Side-chain swaps in a minibinder against an archaeal TATA-box binding protein

Target, a TATA-box binding family protein from Methanosarcinaceae (possibly a single domain of it): MEIVNVVATVKLNSYLDLASLEDALQDTQVVSTSKVWLKMRLMPENYYVAFYKSGKFLITGVKSTEDISTISNRVLDILKNAGIDVDIEDTYIQNIVAVDKIEMNSTLEKIIYNLDPSKSSYEPEQFPGLIYKNWGASFLLFSSGKVVITGVKDENYLDDLITKFKNEISFE

Starting minibinder, 74 residues: DEEKEILEIILIAILYAYYRKYKDNPEFQKLLRFIRKILKNGGTLTADFVDNVTLLIVMFQDGEVDEDFFEDLQ

A model of the two together, with the target as the first chain:
């Protein structure tokens, strides 16, 4: 089991003026601005950070949920050093993408035939993976045995989710 | 090779995480059309592209979608 991506949002206690924020961050790692976002990369790790005018920022390009608090505080320090006095109100994990590999004892065609059709699909002309949704997560299963788990908001569920999925696709 | 495969996995995973929830929402469909247009016009699969798509989808979920949002996409 490997986490390959984490998406989080951080809510600040104030709206942001993106034009003022851009001016304050002039020599920084800002890569793009618009009316609705300000995007930056944090180096050397290449973390993606994007601010919204409503007073939130998105963090992604991250492979561990443990890094979110460190990155959030690093962003907060950047804002405070730029003269923007705000505090974090809340942090929310939006999505975790994880990859694992399982032993294949059947074909995807046999597996989909035995799954609840309201929770699953397999249309190989459109997408080579079998799609299964249950327990608040989505599972993409490929013929190689590669499994992609997504829609997860807590990494502590990943081991239980893969175990449940293995049991669900197993038929004796 | 391996980096591109991981980027494809992340993009597909993010799209599927949100597609089922919002597939019938007209504004989400408008967002998907913009994403498809970028890909069709020879967009290269990069970390920036995947992260930008992620931003658009999360902003949509957070209710940050207004007239200014769609103007900036054009």
């Amino acid at each position: 089991m490997e986490i390959v991506n984490v998406v989080a949002t951080v809510k600040l206690n104030s709206y942001l003026d993106l034009a003022s924020l851009e001016d304050a961050l002039q020599d920084t790692q800002v890569v793009s601005t618009s009316k609705v976002w300000l995007k930056m990369r944090l180096m050397p790790e290449n973390y993606y950070v994007a601010f919204y005018k409503s007073g939130k920022f998105l963090i992604t390009g991250v492979k561990s949920t443990e890094d979110i608090s460190t990155i959030s505080n690093r962003v907060l320090d950047i804002l405070k050093n730029a003269g923007i006095d705000v505090d974090i109100e809340d942090t929310y994990i939006q999505n975790i993408v994880a990859v694992d590999k399982i032993e294949m004892n059947s074909t995807l065609e046999k597996i989909i035939y035995n799954l609840d059709p309201s929770k699953s699909s397999y249309e190989p002309e459109q997408f080579p993976g079998l799609i299964y949704k249950n327990w608040g997560a989505s599972f993409l299963l490929f013929s190689s045995g590669k499994v992609v788990i997504t829609g997860v908001k807590d990494e502590n569920y990943l081991d239980d989710l893969i175990t449940k999925f293995k049991n669900e696709i197993s038929f004796e | 090779d391996e980096e591109k495969e991981i980027l494809e996995i992340i993009l597909i995973a993010i799209l599927y995480a949100y597609y089922r929830k919002y597939k019938d929402n007209p504004e989400f469909q408008k967002l998907l059309r913009f994403i498809r247009k970028i890909l069709k016009n020879g967009g290269t699969l990069t970390a920036d592209f995947v992260d930008n798509v992620t931003l658009l989808i999360v902003m949509f979920q957070d209710g940050e979608v207004d007239e200014d949002f769609f103007e900036d996409l054009q």

The site was a broad surface made largely of β-strands. In the starting model, binder helix 1 lay across target V97, V99, F127, I131, V148 and T150. Helix 3 covered target V7, W37, Y48, A50, Y52 and L58, and helix 4 reached the loop around target K35 and V36. Basic target residues, including K39, R41, K53, K56, K133 and K146, bordered these surfaces. All structures and binding effects described here were computed, and would have to be confirmed by experiment. Each variant was compared with its parent, the best-ranked design at that point, beginning with the starting minibinder.

The binder swap E64Y gave a poorer predicted binder. In the loop after helix 3, the glutamate had rested against target Y52 and hydrogen bonded to target S54. Tyrosine gave up both interactions and lay against target V36, while the salt bridge from binder D66 to target K53 also disappeared. The ring apparently could not make up for the lost polar contacts, and the parent was kept.

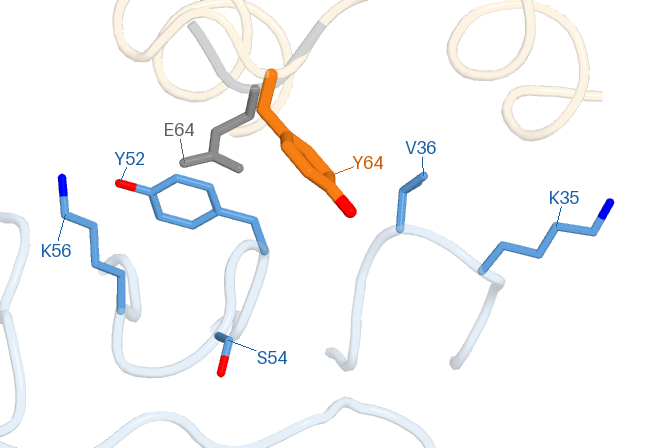
E64Y near target Y52, S54 and V36, with the old side chain in gray, the new one in orange and target residues in blue. Only one of the repeated predictions is pictured each time, with dashes for its possible hydrogen bonds; the discussion ignores those that don't recur across predictions.

D48E/N52F/Q61F came out far behind in the prediction. These helix 3 residues had supplied a salt bridge to target R41, hydrogen bonds to target K39 and Y48, and a hydrogen bond to target Q94, respectively. The variant could not be placed reliably on the target, so its contacts offered no way to divide the blame.

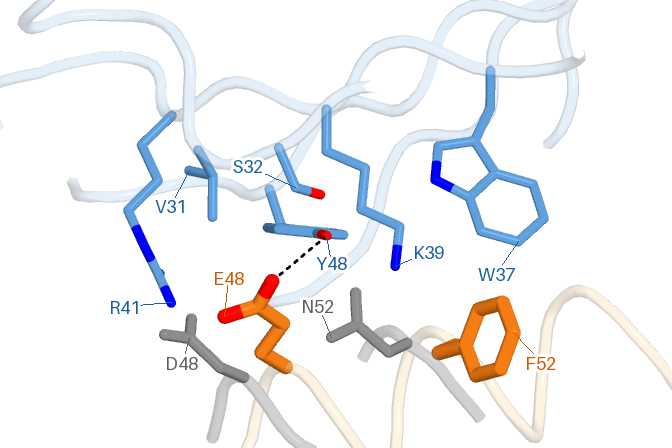
N52F and D48E with target W37, K39, R41 and Y48.

Y16I, in helix 1, left predicted binding about the same. Isoleucine preserved the tyrosine's contact with target I131 and added one with target L140. This nonpolar patch seemed to accept an aliphatic side chain as readily as a ring, but the swap was not adopted.

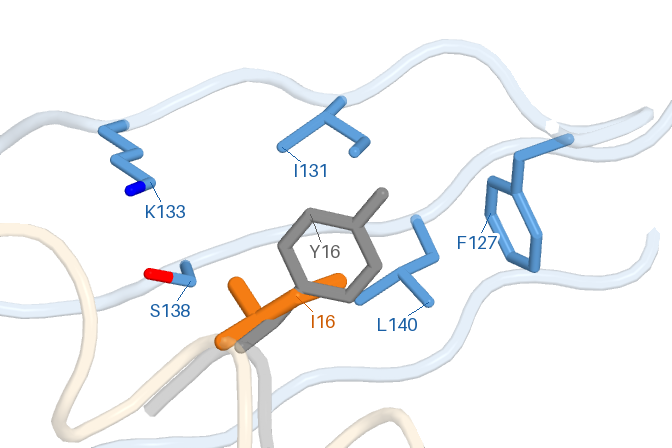
Y16I beside target F127, I131 and L140.

I9G/E64A was computed to be unfavorable. Binder I9 had sat against target V99 and V148, whereas glycine only grazed target L140. Alanine at 64 lost the hydrogen bond to target S54 and most of the contact with target Y52. Either loss could have mattered, and glycine may also have loosened helix 1.

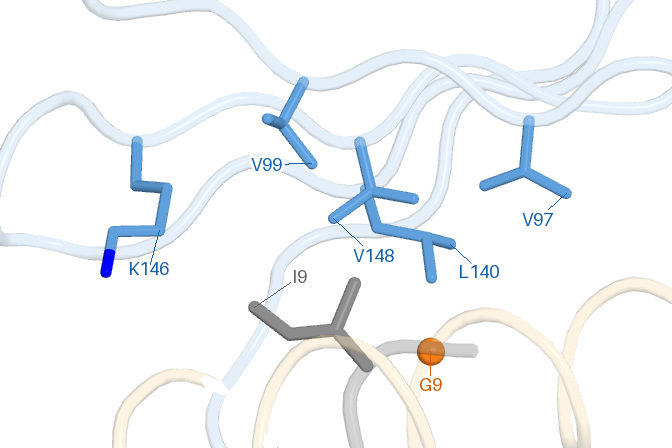
I9G with target V99, L140 and V148.

I9V/A13L/Q61N was predicted to bind more weakly. Valine at 9 exchanged target V99 for F142. Leucine at 13 reached target L140 and V148, but lost the alanine's contact with target V97 and its backbone hydrogen bond to target T150. The shorter amide at 61 no longer reached target Q94. Extra bulk at 13 may have disturbed the seating of helix 1, although that swap was not isolated.

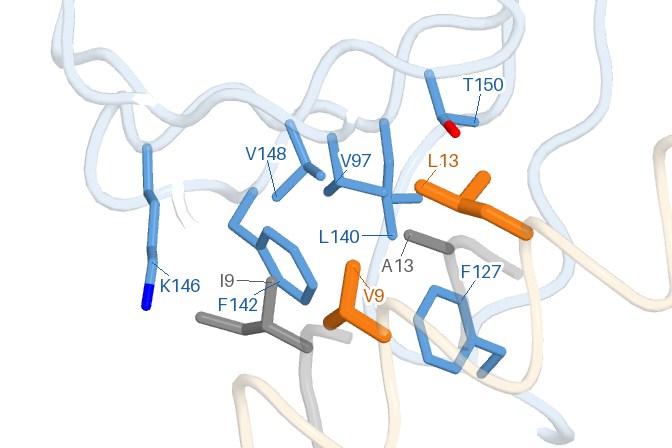
A13L and I9V among target V97, L140, F142, V148 and T150.

On its own, N52F made little difference to the prediction. The asparagine's hydrogen bonds to target K39 and Y48 were traded for ring contact with target W37, apparently an even exchange, and the parent stayed. N52F alone was therefore insufficient to explain the large setback of D48E/N52F/Q61F.

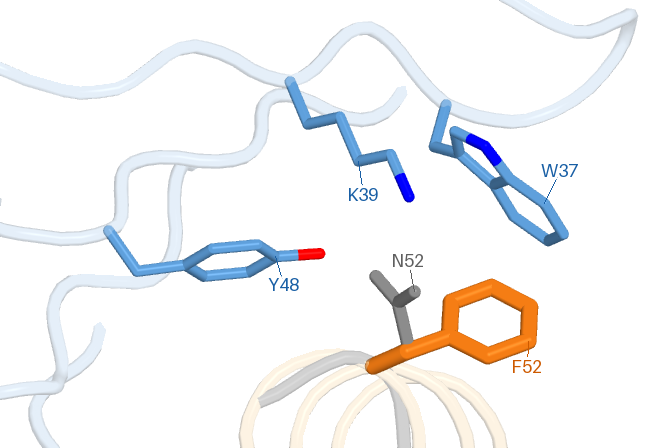
N52F with target W37, K39 and Y48.

A13G/L56M came out ahead in the prediction and became the parent. Glycine in helix 1 retained the backbone hydrogen bond to target T150 while giving up the alanine's nonpolar contacts with target V97 and T150. Methionine in helix 3 made no consistent contact, where leucine had touched target W37. Binder D62 gained a salt bridge to target K56, but this had also appeared in variants that brought no benefit. The contacts did not explain the gain. Removing a methyl group may have let helix 1 settle closer, but neither swap was tested alone.

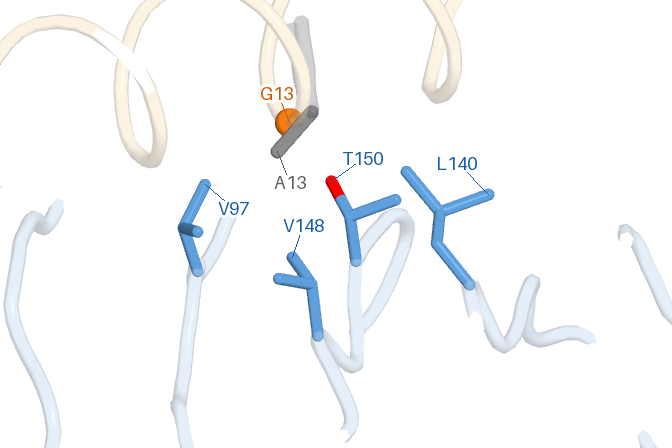
A13G facing target V97, L140, V148 and T150.

N52S/F69I was a poorer predicted binder than this new parent. Serine at 52 still hydrogen bonded to target K39 but no longer to Y48, and isoleucine in helix 4 remained against target W37. Binder D62 also lost hold of target Y52. The smaller side chains may have fitted less well, with serine offering no nonpolar contact in return for the missing bond.

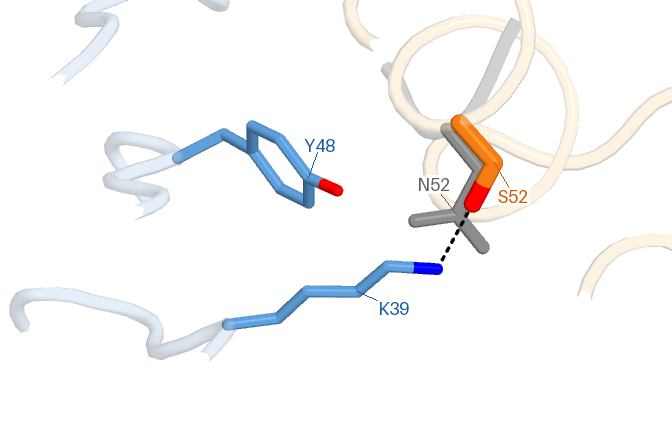
N52S beside target K39 and Y48.

For I9V/L55M/D62S, the computed effect was strongly unfavorable. Binder L55, in the middle of helix 3, had touched target W37, K39, A50, Y52 and L58. Methionine kept W37 and A50 and picked up target Y48, but lost the rest. Valine at 9 dropped target V99, and serine at 62 gave up the aspartate's interactions with target Y52 and K56. With both helices affected, no single cause could be identified.

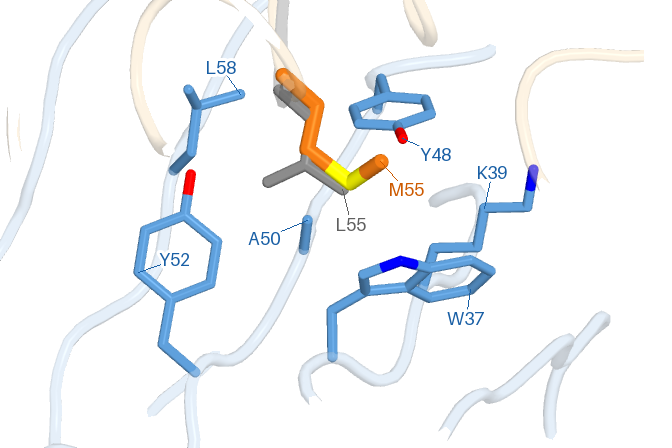
L55M among target W37, Y48, A50, Y52 and L58.

E5Y/M59Q fell behind the parent in the prediction. In helix 1, tyrosine replaced a salt bridge to target K146 with a hydrogen bond and side-chain packing. In helix 3, glutamine kept the methionine's contact with target Y52 and hydrogen bonded to target W37. The new contacts may not have repaid the loss of a charge pair or the cost of placing an amide among aromatic rings.

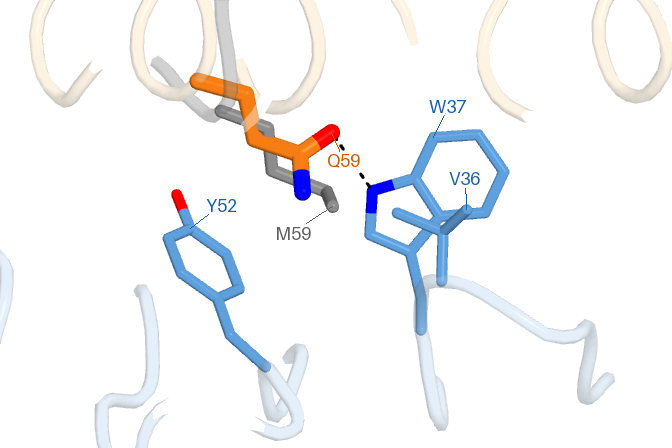
M59Q with target V36, W37 and Y52.

The single swap V58S was predicted to bind much more weakly. The valine in helix 3 had rested on target L58, whereas serine only brushed it and target V7, Y52 and Q94. Binder D62 shifted from target Y52 to hydrogen bonds with target Y92 and Q94. A small hydroxyl probably left this nonpolar spot underfilled and was costly to remove from water.

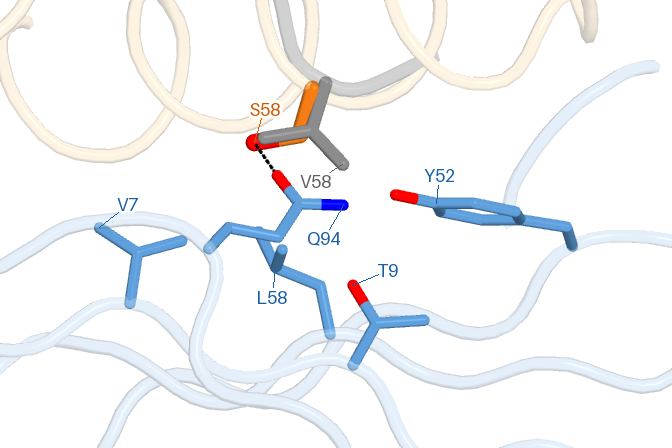
V58S surrounded by target V7, T9, Y52, L58 and Q94.

G13Y/L55V was a much poorer predicted binder. Tyrosine at 13 lay against target S138, L140 and T150, but the backbone hydrogen bond was gone, and binder I10 and Y16 lost target V4 and L140, respectively. Valine at 55 no longer reached target K39, Y52 or L58. As with leucine at 13, a bulky residue may have displaced helix 1, though the shorter side chain at 55 could have contributed.

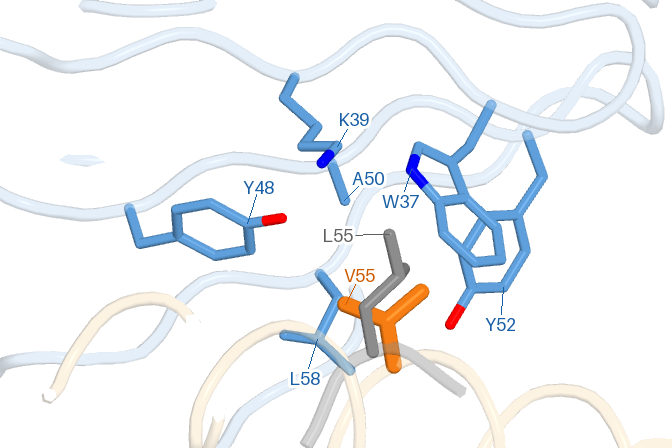
L55V with target W37, K39, Y48, A50, Y52 and L58.

N52D was predicted to bind more tightly and was carried forward. Aspartate kept the hydrogen bond to target Y48 and turned the one to target K39 into a salt bridge. Binder M56 also came into contact with target W37. Since asparagine and aspartate are nearly the same shape, the gain most likely came from placing a negative charge beside the lysine.

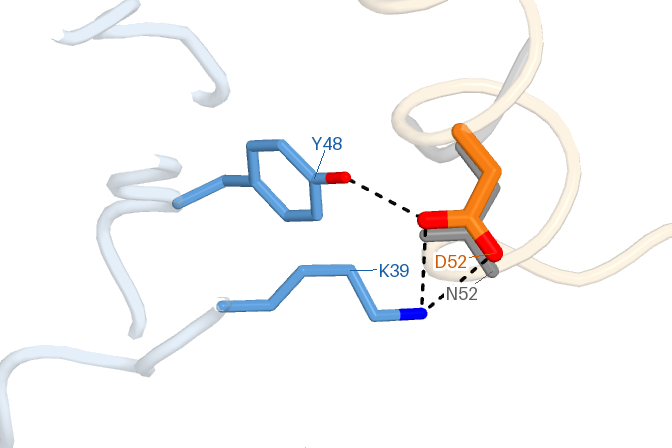
N52D next to target K39 and Y48.

Y16I/L55T finished roughly level with the updated parent in the prediction and was set aside. Isoleucine at 16 kept target L140 and exchanged target F127 and I131 for T150. Threonine at 55 lost target A50 and Y52, but still touched target W37 and L58 and hydrogen bonded to target Y48. That bond may have compensated for the smaller size. Leucine was thus not indispensable here, despite its extensive contacts.

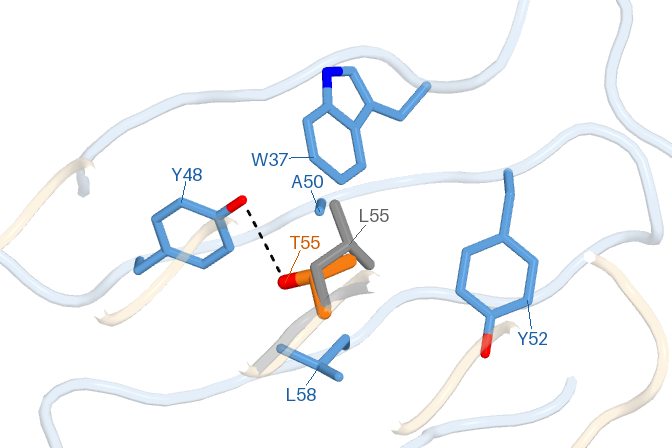
L55T among target W37, Y48, A50, Y52 and L58.

The prediction was unfavorable for I10Q/G13S, both in helix 1. Binder I10 had covered target V4 and N5, while glutamine made only slight contact with V4. Serine at 13 kept the backbone hydrogen bond to target T150 and added contact with target V97, yet binder I9 and Y16 lost some of their partners. Weaker nonpolar contact at 10 or crowding at 13 could each have been responsible.

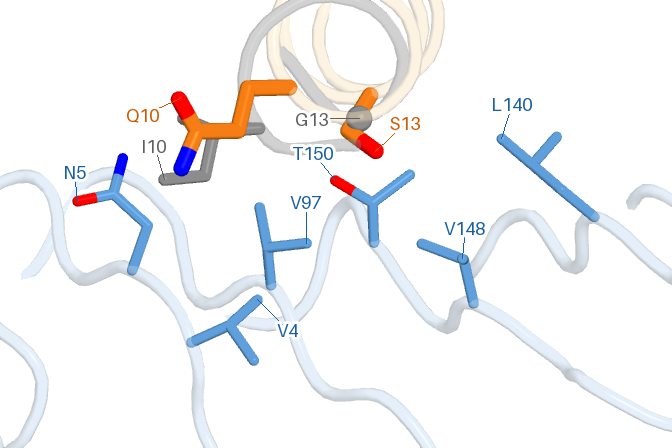
G13S and I10Q with target V4, N5, V97 and T150.

R20D/Q61A/D72S was a better predicted binder and replaced the parent. In helix 1, arginine at 20 had lain against the similarly charged target K133, and aspartate formed a salt bridge with it instead. Alanine at 61 surrendered the hydrogen bond to target Q94, and serine in helix 4 moved from target K35 and V36 to W37. Binder E64 and D66 gained salt bridges to target K56 and K53, respectively. The charge reversal was a plausible source of the gain, but was not tested separately.

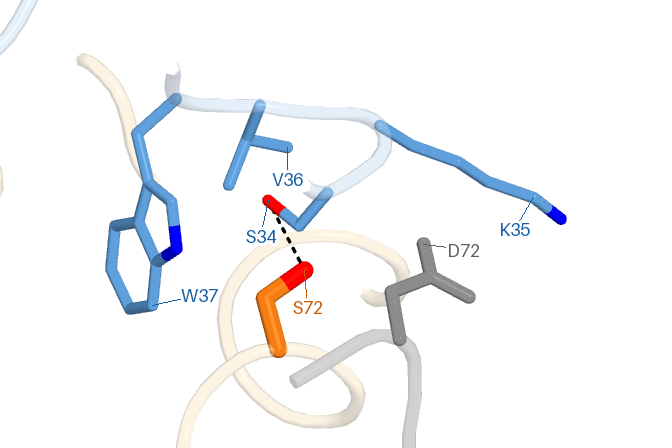
D72S near target S34, K35, V36 and W37, with the old binder superimposed on the new pose.

Y16H/D62W was computed to be highly unfavorable. Histidine at 16 retained target I131 and L140 but lost F127. In helix 3, D62 had made only glancing contacts in this parent, whereas tryptophan lay against target T9, K56, Y92 and Q94. The added contact did not account for the result. A more polar ring at 16, or extra bulk and lost charge at 62, might have outweighed it.

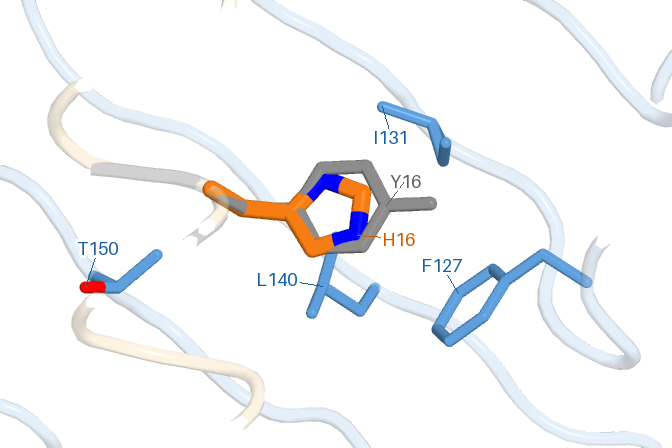
Y16H beside target F127, I131, L140 and T150.

A47S produced no clear change in predicted binding, and the parent was retained. In helix 3, the alanine had just skirted target R41, and serine did the same while also approaching target N46. The position was probably too peripheral for a hydroxyl to matter.

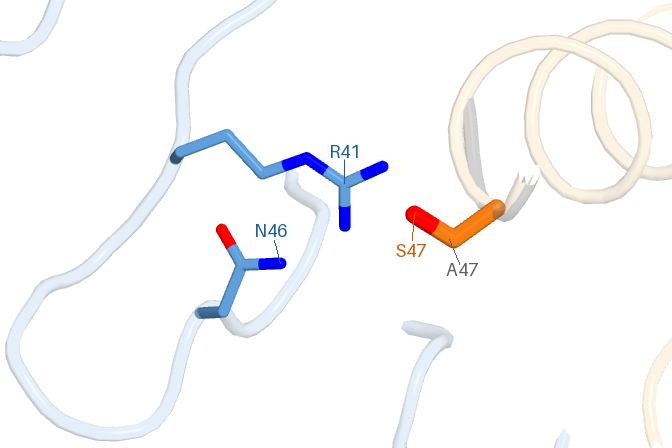
A47S near target R41 and N46.

The best design overall carried A13G/R20D/N52D/L56M/Q61A/D72S. It was a far better predicted binder than the starting minibinder, and its interface was modelled with confidence.

Final sequence: DEEKEILEIILIGILYAYYDKYKDNPEFQKLLRFIRKILKNGGTLTADFVDDVTLMIVMFADGEVDEDFFESLQ

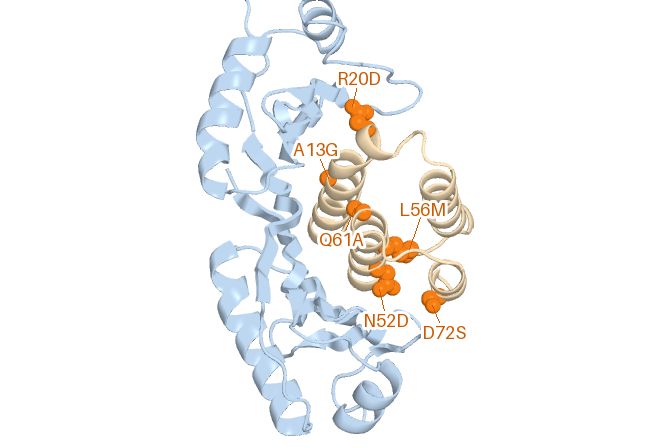
The final complex, with the target in pale blue, the binder in pale orange and side chains that differ from the start as orange spheres.

Overall, the predictions favored nonpolar contact with the target's strands, bordered by acidic residues facing its lysines and arginine. On binder helix 3, V58 against target L58 was the clearest case for a hydrophobic side chain. Binder L55, M59, F69 and L73 gathered around target W37, although threonine at 55 was tolerated alongside Y16I. On helix 1, the preferred pattern was isoleucine at 9 and 10, tyrosine or isoleucine at 16, and glycine at 13 with its backbone bonded to target T150. Support for positions 9, 10 and 13 came only from combined swaps.

Among the charged positions, binder D52 facing target K39 and E64 near target S54 and K56 had support from single swaps, and D20 facing target K133 had support from a combined one. The final model also paired binder E5 with target K146, D48 and D51 with target R41, and D66 with target K53. The predictions argued against a small polar residue at binder 58 and tyrosine at 64 and, less directly, against bulk at 13 or 62 and shortening of I9. Added contact area alone was not a dependable guide to tighter predicted binding.